The target is a sensor histidine kinase from Actinomycetes, possibly a single domain of it.

Target sequence: MRAAGLDPTLRVEGTVRPLSPGVELSAYRIVQEALSNVLRHAPGAETGVVLTYTRDALHLRVVNAPAVLPAGPSPGSGHGLTDMRERAAMLGGDLATGPAPDGGYEVTATLPDAPSSTPAPPVPPVPSAPPASGKEPRS

Starting binder sequence: SITINFSHDLSDEAIEKEVEEAAKELGLDVEEVKEVIKEVKKEAKKKGRHEVPDFIIKKARKVVSGANLLVLRIIITFLVLN

Co-folded model of the target and the binder:
Amino acid sequence: MRAAGLDPTLRVEGTVRPLSPGVELSAYRIVQEALSNVLRHAPGAETGVVLTYTRDALHLRVVNAPAVLPAGPSPGSGHGLTDMRERAAMLGGDLATGPAPDGGYEVTATLPDAPSSTPAPPVPPVPSAPPASGKEPRS
Amino acid sequence: SITINFSHDLSDEAIEKEVEEAAKELGLDVEEVKEVIKEVKKEAKKKGRHEVPDFIIKKARKVVSGANLLVLRIIITFLVLN
């Protein structure tokens, strides 16, 4: 429950397109955690979520205005955004947090989701097949 | 671009219209989205939760393409929080 309401907005920019399941889940979890932080640290603040679809990535931003209500005690050991930063990094993206221009708070993330058009070396070394003698790639 | 407001000043009917207009612009089936909204509101009032139950996400996945699931999941989250 949000006492005064979060007054949230959702803005979608770009052309909505399929996301890989990992990107979709990670984006949702980042938004969910950012909203939980708003409720915890800036209750009553107007909050916007912006999803921007580009050709090669999903960009997301969660911005809240300064708190309207007194913030409760911060539950100390929330590792949620740290975990999401790691999740974004596993996808080749990043996540940043910091003050917003008007005195609130901002979480931004970039989650790459481009087609695999660059030939990557196929080097998960999976020895499930009989390895060819002399495994020429040495990764 | 599409903007959906979930302001506490808006009536439930006004918020539903905002979501329906957005669904139309996103190419979603408006009647299916309306069904998901009704289930969300029923569940949110029952439990006062800010978490979306899994069965609602499962219903949303069945009624929309994967391209729009993230957007719909966030809409659902805002309806639950509101």
């Amino acid at each position: 429950m949000r006492a005064a309401g979060l007054d949230p907005t959702l803005r979608v920019e770009g052309t909505v397109r399929p996301l890989s399941p990992g990107v979709e889940l990670s984006a949702y979890r980042i938004v969910q955690e950012a909203l939980s932080n708003v409720l915890r640290h800036a209750p009553g603040a107007e909050t916007g979520v912006v999803l921007t679809y580009t050709r090669d990535a999903l960009h997301l931003r969660v911005v809240n205005a300064p708190a309207v209500l007194p913030a409760g005690p911060s539950p100390g050991s929330g590792h949620g955004l740290t975990d999401m930063r790691e999740r974004a990094a596993m996808l080749g993206g990043d996540l940043a947090t910091g003050p917003a221009p008007d005195g609130g708070y901002e979480v931004t993330a970039t989650l790459p989701d481009a087609p695999s058009s660059t030939p990557a070396p196929p080097v998960p070394p999976v020895p499930s097949a009989p390895p060819a003698s002399g495994k020429e790639p040495r990764s | 671009s599409i903007t959906i407001n979930f302001s506490h000043d808006l009536s439930d009917e006004a918020i539903e219209k905002e979501v329906e207009e957005a669904a139309k612009e996103l190419g979603l089936d408006v009647e299916e989205v309306k069904e998901v909204i009704k289930e969300v509101k029923k569940e949110a009032k029952k439990k006062g939760r800010h978490e979306v139950p899994d069965f609602i996400i499962k219903k949303a996945r069945k009624v929309v393409s994967g391209a729009n699931l993230l957007v719909l999941r966030i809409i659902i989250t805002f309806l639950v929080l509101n």

All structures and binding changes described here are computed predictions, not measurements.

## Step 1: P53G

Binder Pro53, in helix 3, has no steady contact with the target. P53G is worth a look, because it is predicted to improve binding, and it enters the working design.

Gly53 only grazes target Tyr28, Arg29 and Gln32. However, binder Asp54 gains a salt bridge with target Arg29, and binder Ile57 and Ile4 now pack on target Leu25 and Leu10, respectively. Binder His8 loses a hydrogen bond to target Asp7. Removing the rigid proline ring probably lets helix 3 settle against the target.

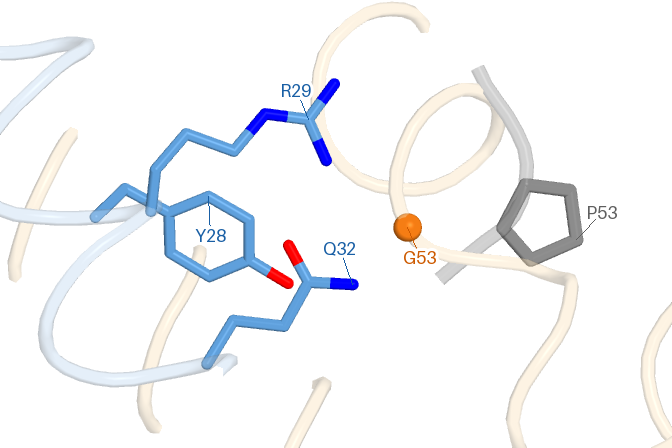
P53G near target Tyr28, Arg29 and Gln32, with the old binder laid onto the new pose, the old side chain gray, the new residue orange and target residues blue. The close-ups each come from a single predicted structure, whose polar contacts are dashed; the text goes by what most predictions agree on, which may be fewer bonds.

## Step 2: I56F

Binder Ile56, also in helix 3, brushes target Tyr28. In the computational screen, I56F is predicted to weaken binding greatly and is dropped.

Phe56 finds no steady partner. Binder His8 recovers its hydrogen bond, but the contacts just gained by binder Ile4, Asp54 and Ile57 disappear. The bulky ring may disturb how helix 3 sits.

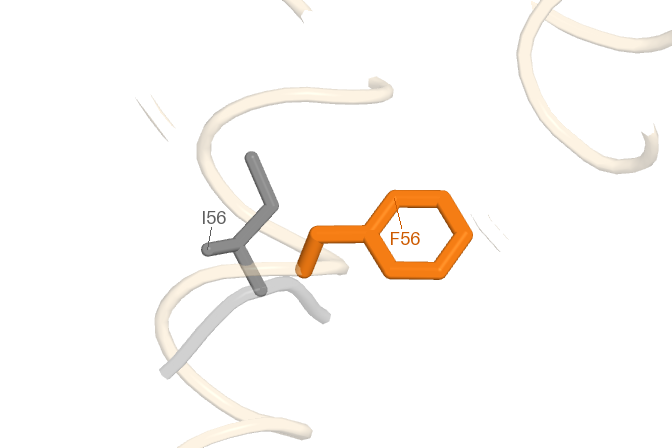
I56F, with the old binder laid onto the new pose and no target residue close enough to draw.

## Step 3: L69Y

Binder Leu69, in helix 4, packs on target Glu24. With L69Y, recognition of the target is expected to deteriorate sharply, so leucine stays.

Tyr69 keeps that packing and adds a backbone hydrogen bond to Glu24, while binder Phe78 loses target Thr9. These small changes do not explain so large an effect.

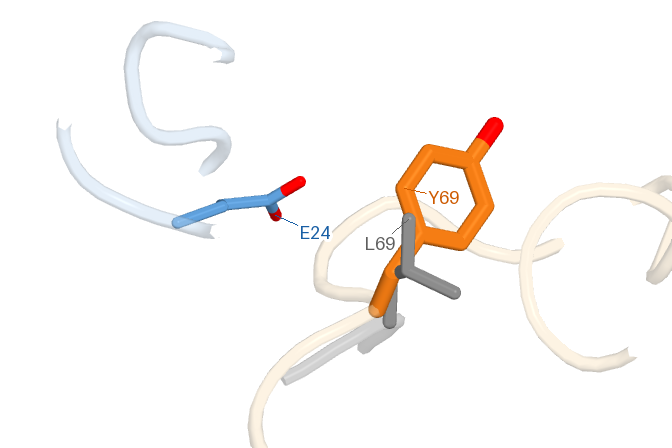
L69Y beside target Glu24.

## Step 4: T3E, N5F and L70M

In the binder's first strand, Thr3 lightly touches target Leu10 and Arg11, and Asn5 skims target Pro8 and Thr9. Binder Leu70, in helix 4, packs on target Glu24, Ala27, Tyr28 and Leu51. The modeled complex suggests that T3E, N5F and L70M together loosen binding, and none is kept.

Glu3 forms a salt bridge with target Arg11, Phe5 packs on target Thr9, and Met70 trades packing on target Glu24 for Leu58. Binder His8 also gains contacts. Added contacts evidently need not help, and no single substitution can be blamed.

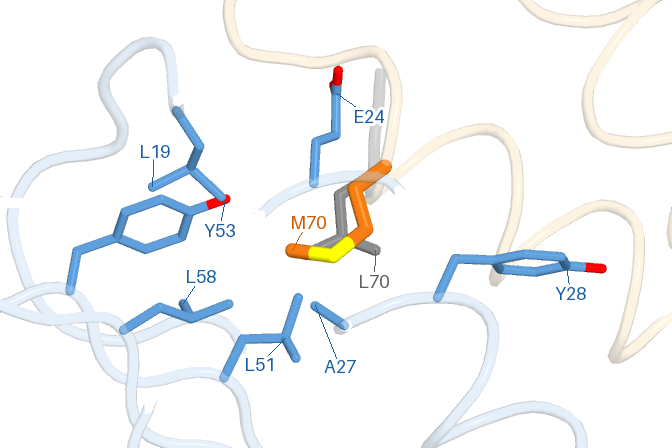
L70M among target Leu19, Glu24, Ala27, Tyr28, Leu51, Tyr53 and Leu58.

## Step 5: G53K, D54S and L81Q

Binder Gly53 lies near target Gln32, and binder Asp54 pairs with target Arg29. Binder Leu81, in helix 4, packs on target Leu6, Leu35 and Leu39. The G53K, D54S and L81Q variant should, by prediction, bind less tightly than the working design and is set aside.

Lys53 packs on target Gln32 and hydrogen-bonds to target Ser36. But Ser54 loses the salt bridge, and polar Gln81 makes only faint contact with the target leucines. Either loss could outweigh the lysine's new contacts.

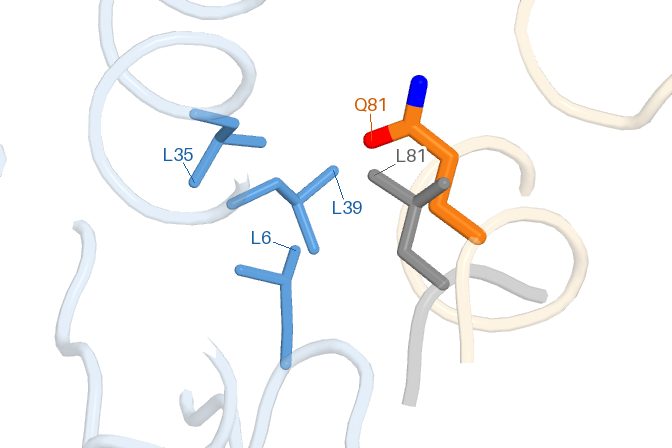
L81Q near target Leu6, Leu35 and Leu39.

## Step 6: T3N

Binder Thr3 sits at the fringe of target Leu10 and Arg11. Following T3N, predicted binding is essentially unaltered, and threonine stays.

Asn3 touches the same residues just as lightly, so this exchange of small polar side chains probably has little to disturb.

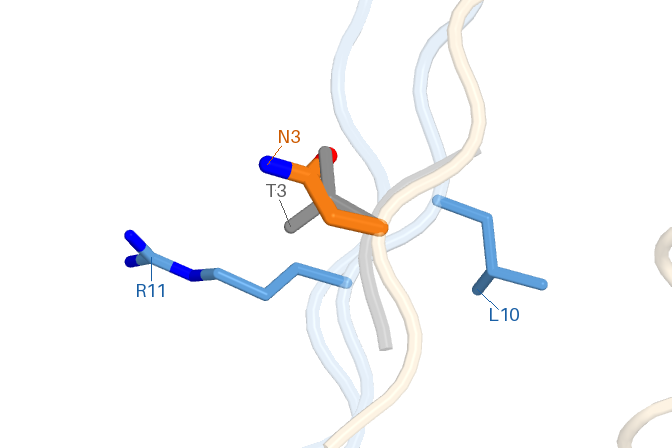
T3N near target Leu10 and Arg11.

## Step 7: I2L, I4V and F78M

Binder Ile2 and Ile4 pack on target Val12 and Leu10, respectively, and pair with them through backbone hydrogen bonds. Binder Phe78, in helix 4, covers target Pro8, Thr9, Leu10, Leu35 and Val49. The combination of I2L, I4V and F78M merits a look, because it improves predicted binding. All three join the working design.

The strand pairing survives, although Val4 no longer packs on target Leu10. Met78 keeps only target Pro8, Thr9 and Leu10. Meanwhile, binder Ile75 gains target Leu10 and binder His8 packs on target Asp7. Slimmer side chains may let the strand and helix fit better around Leu10, though individual effects are not separated.

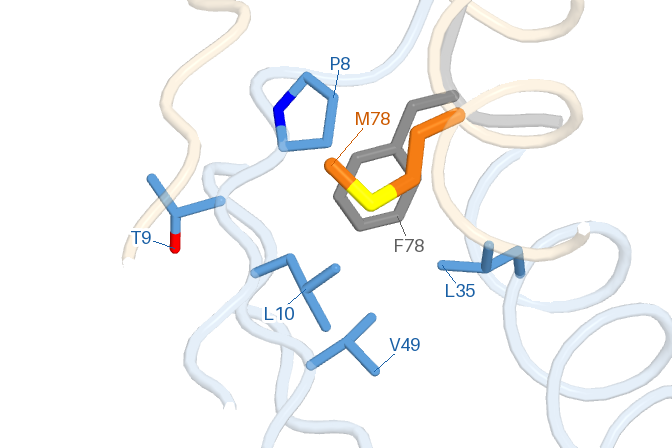
F78M among target Pro8, Thr9, Leu10, Leu35 and Val49.

## Step 8: L2Y, H8W and A67D

Binder Leu2 pairs with target Val12. In the binder's loops, His8 packs on target Arg2 and Asp7, with a backbone hydrogen bond to Arg2, and Ala67 rests on target Val16, Arg17 and Pro18. The screen predicts that L2Y, H8W and A67D weaken binding, so they are discarded.

Tyr2 preserves the leucine's contacts, and binder Ser1 gains target Glu13. Trp8 keeps the packing but loses the hydrogen bond, and Asp67 loses target Val16. The loop changes are plausible causes, since a charge is poorly suited to a spot beside valine and proline.

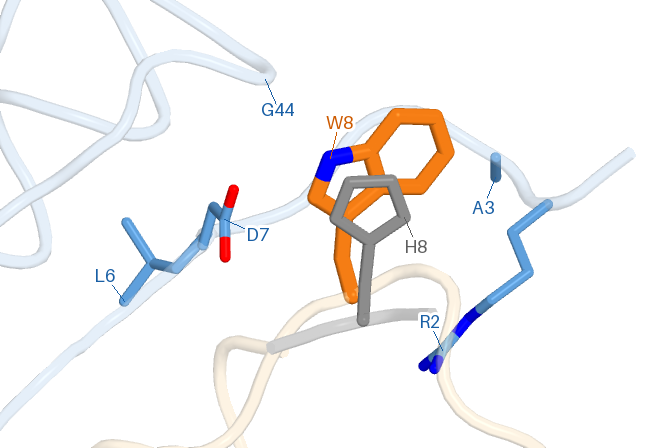
H8W near target Arg2, Ala3, Leu6, Asp7 and Gly44.

## Step 9: N5K, S7D and I74F

Binder Asn5 packs on target Thr9, and binder Ser7 hydrogen-bonds to target Asp7. Binder Ile74, in helix 4, fits against target Leu10, Val31 and Leu51. Should N5K, S7D and I74F be made, recognition is expected to deteriorate markedly. They are not carried forward.

Lys5 retains the packing, but the binder's new aspartate loses the hydrogen bond and may repel target Asp7. Phe74 leaves target Leu10 and reaches Ala27 and Tyr28. Its bulk may displace its neighbors: binder Leu70 loses target Leu51, binder Ile57 loses target Leu25, and binder Arg73 loses its salt bridge with target Glu24.

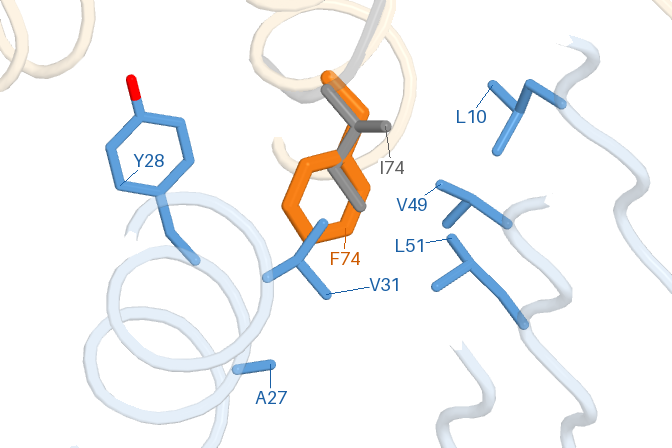
I74F among target Leu10, Ala27, Tyr28, Val31, Val49 and Leu51.

## Step 10: D9H, V71T and N82Q

Binder Asp9, in a loop, has no steady target contact. Binder Val71, in helix 4, packs on target Val12, and the binder's terminal Asn82 grazes target Gly5, Leu6 and Pro8. The model suggests that D9H, V71T and N82Q tighten binding, and the working design takes all three.

His9 and Gln82 remain as peripheral as their predecessors, and Thr71 only brushes target Leu10, Val12, Leu51 and Tyr53. The contacts do not explain the gain. Removing a negative charge from the loop facing target Asp7 might help, but this is not tested alone.

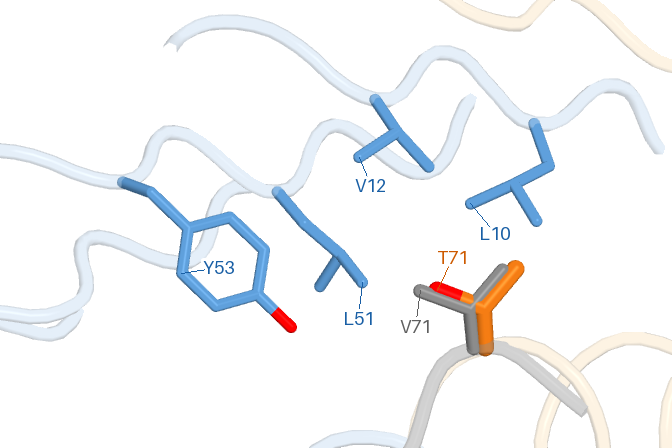
V71T near target Leu10, Val12, Leu51 and Tyr53.

## Step 11: G66V

Binder Gly66, in the loop before helix 4, makes slight contact with target Glu24. The G66V variant is expected to bind less tightly than the working design, so glycine stays.

Val66 packs on target Pro18, but binder Ala67 loses target Val16 and binder Ile57 loses target Arg29. The loop may need a backbone shape that glycine adopts more easily than branched valine.

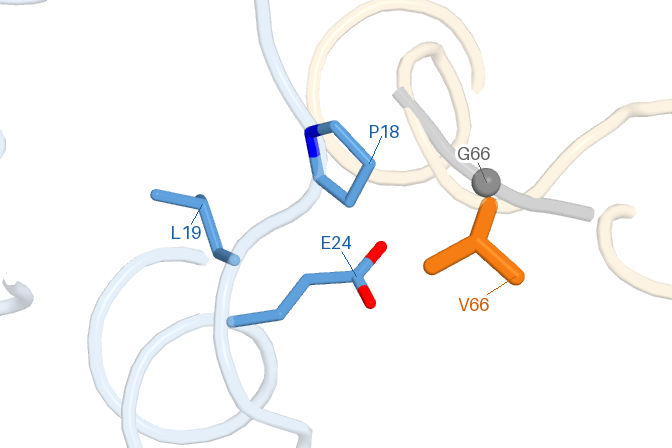
G66V near target Pro18, Leu19 and Glu24.

## Step 12: L2I

Binder Leu2 packs on target Val12 and hydrogen-bonds to its backbone. Following L2I, computed binding is about the same, and leucine is retained.

Ile2 makes the same contacts. Because this reverses one substitution from step 7, that step's gain probably comes from I4V, F78M or both.

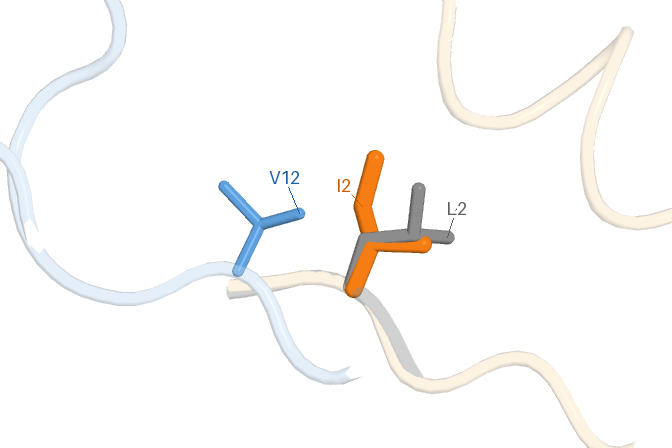
L2I beside target Val12.

## Step 13: F6Y, L69A and I75V

Binder Phe6, just past the first strand, packs on target Pro8 and hydrogen-bonds to its backbone. Binder Leu69 and Ile75 pack on target Glu24 and Leu10, respectively. The set F6Y, L69A and I75V deserves a look, because it is predicted to impair binding severely. It is rejected.

All three positions fall to glancing contact, and Tyr6 loses the backbone bond. Binder Asn5 loses target Thr9, while binder Ser7 and His8 lose hydrogen bonds to target Asp7. Binder Leu70 gains target Leu19. The added hydroxyl may dislodge the loop, but the two shortened side chains could also contribute.

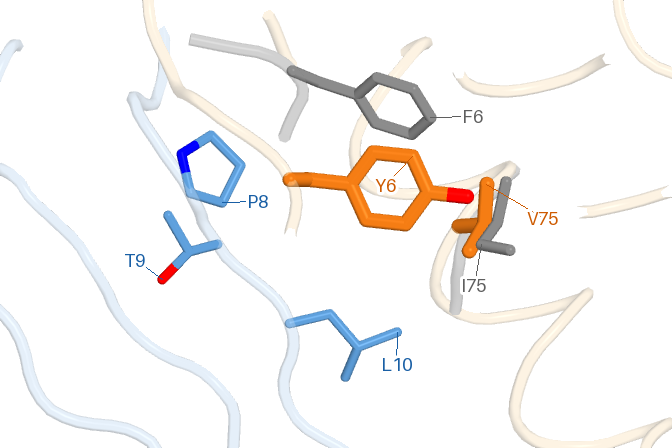
F6Y and I75V near target Pro8, Thr9 and Leu10, with the old binder laid onto the new pose.

## Step 14: V4Y, N68L and Q82L

Binder Val4 pairs with the backbone of target Leu10. Binder Asn68, in a loop, skims target Val16, and binder Gln82 skims target Gly5, Leu6 and Pro8. In the screen, V4Y, N68L and Q82L are predicted to weaken binding and are left out.

Tyr4 adds packing on target Leu10, Leu82 packs on target Pro8 and Thr47, and Leu68 remains marginal. Yet binder Leu2 and His8 stop packing on target Val12 and Asp7, and binder Arg49 loses its hydrogen bond to the backbone of target Ala4. The added bulk may shift these neighboring contacts.

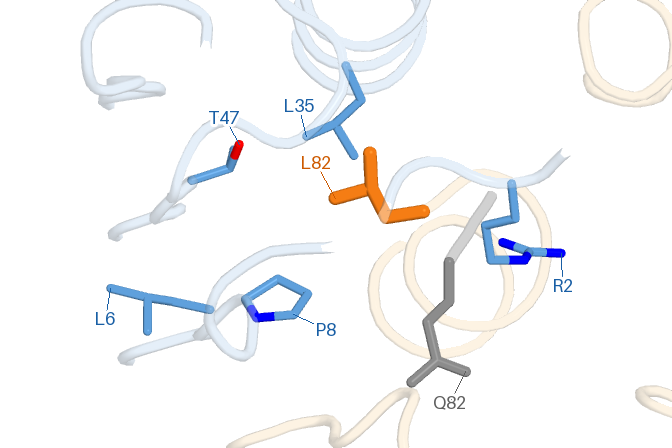
Q82L among target Arg2, Leu6, Pro8, Leu35 and Thr47.

## Step 15: T71L

Binder Thr71 lightly touches target Leu10, Val12, Leu51 and Tyr53. With T71L, recognition is expected to continue largely unaltered, and threonine stays.

Leu71 packs on target Val12 and Val16, and binder His50 gains target Arg40. However, binder Ala67 loses target Val16 and binder Leu70 stops packing on target Glu24. Gains and losses appear to cancel.

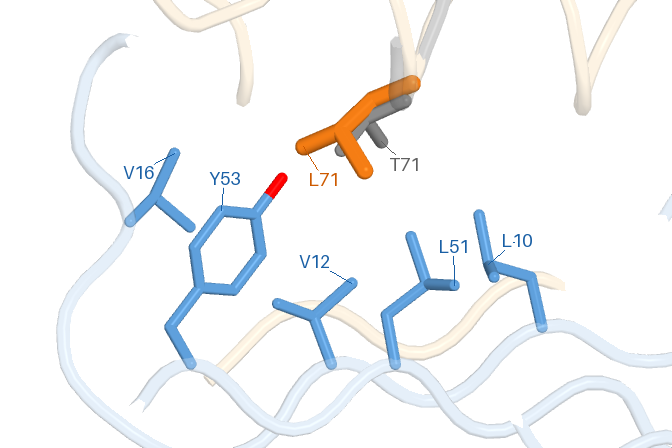
T71L among target Leu10, Val12, Val16, Leu51 and Tyr53.

## Step 16: H8F, I57R and R73I

Binder His8 hydrogen-bonds to target Arg2 and Asp7, and binder Ile57 packs on target Leu25, Tyr28 and Arg29. Binder Arg73 packs on target Tyr28 and forms a salt bridge with target Glu24. The modeled complex suggests that H8F, I57R and R73I loosen binding, so the working design is unchanged.

Phe8 packs on target Asp7 and Gly44 but loses the hydrogen bonds. Ile73 keeps target Tyr28 and gives up the salt bridge, while binder Arg57 and Arg61 now pair with target Glu24. Binder Arg49 and His50 lose target Ala4 and Leu39. The replacement salt bridges apparently fail to offset these losses.

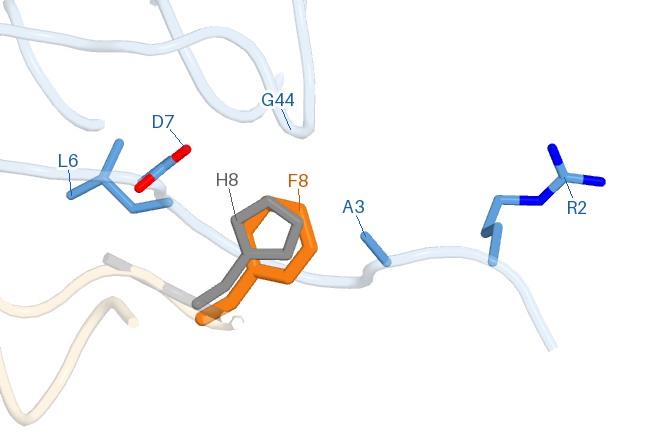
H8F near target Arg2, Ala3, Leu6, Asp7 and Gly44.

## The final design

The best design is the one from step 10, carrying I2L, I4V, D9H, P53G, V71T, F78M and N82Q. It is predicted to bind far better than the starting design, with a confidently modeled interface.

Final binder sequence: SLTVNFSHHLSDEAIEKEVEEAAKELGLDVEEVKEVIKEVKKEAKKKGRHEVGDFIIKKARKVVSGANLLTLRIIITMLVLQ

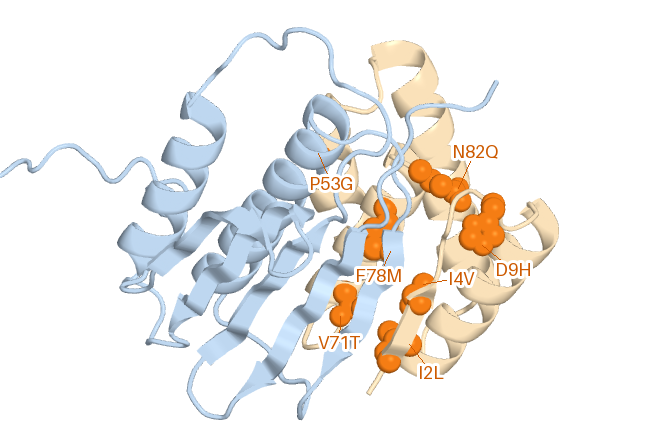
The final complex, with the target pale blue, the binder pale orange and side chains that differ from the start as orange spheres.

## What the target wants

The predictions favor a binder strand whose positions 2, 4 and 6 pair with the backbone of target Val12, Leu10 and Pro8. Leucine or isoleucine serves at 2, with valine at 4 and phenylalanine at 6. In the following loop, binder Ser7 and His8 supply hydrogen bonds to target Asp7, and His8 also to target Arg2.

Along helix 4, the models favor medium-sized hydrophobic side chains. Binder Leu70, Ile74, Ile75, Met78 and Leu81 cover a surface including target Leu10, Ala27, Tyr28, Val31, Leu35, Leu39 and Leu51, while binder Leu69 rests on target Glu24. Binder Arg73 and Asp54 complement the charges of target Glu24 and Arg29, and binder Thr77 and Ile57 flank target Tyr28. Glycine is favored at binder positions 53 and 66, whereas 3 and 71 tolerate modest changes.

The clearest substitutions to avoid are phenylalanine at binder position 56, tyrosine at 69 and valine at 66. Combined substitutions also caution, less decisively, against aspartate at 7, large aromatics at 8 or 74, and a polar residue at 81. Overall, the predictions favor side chains that preserve their neighbors' contacts over larger ones that add contacts of their own.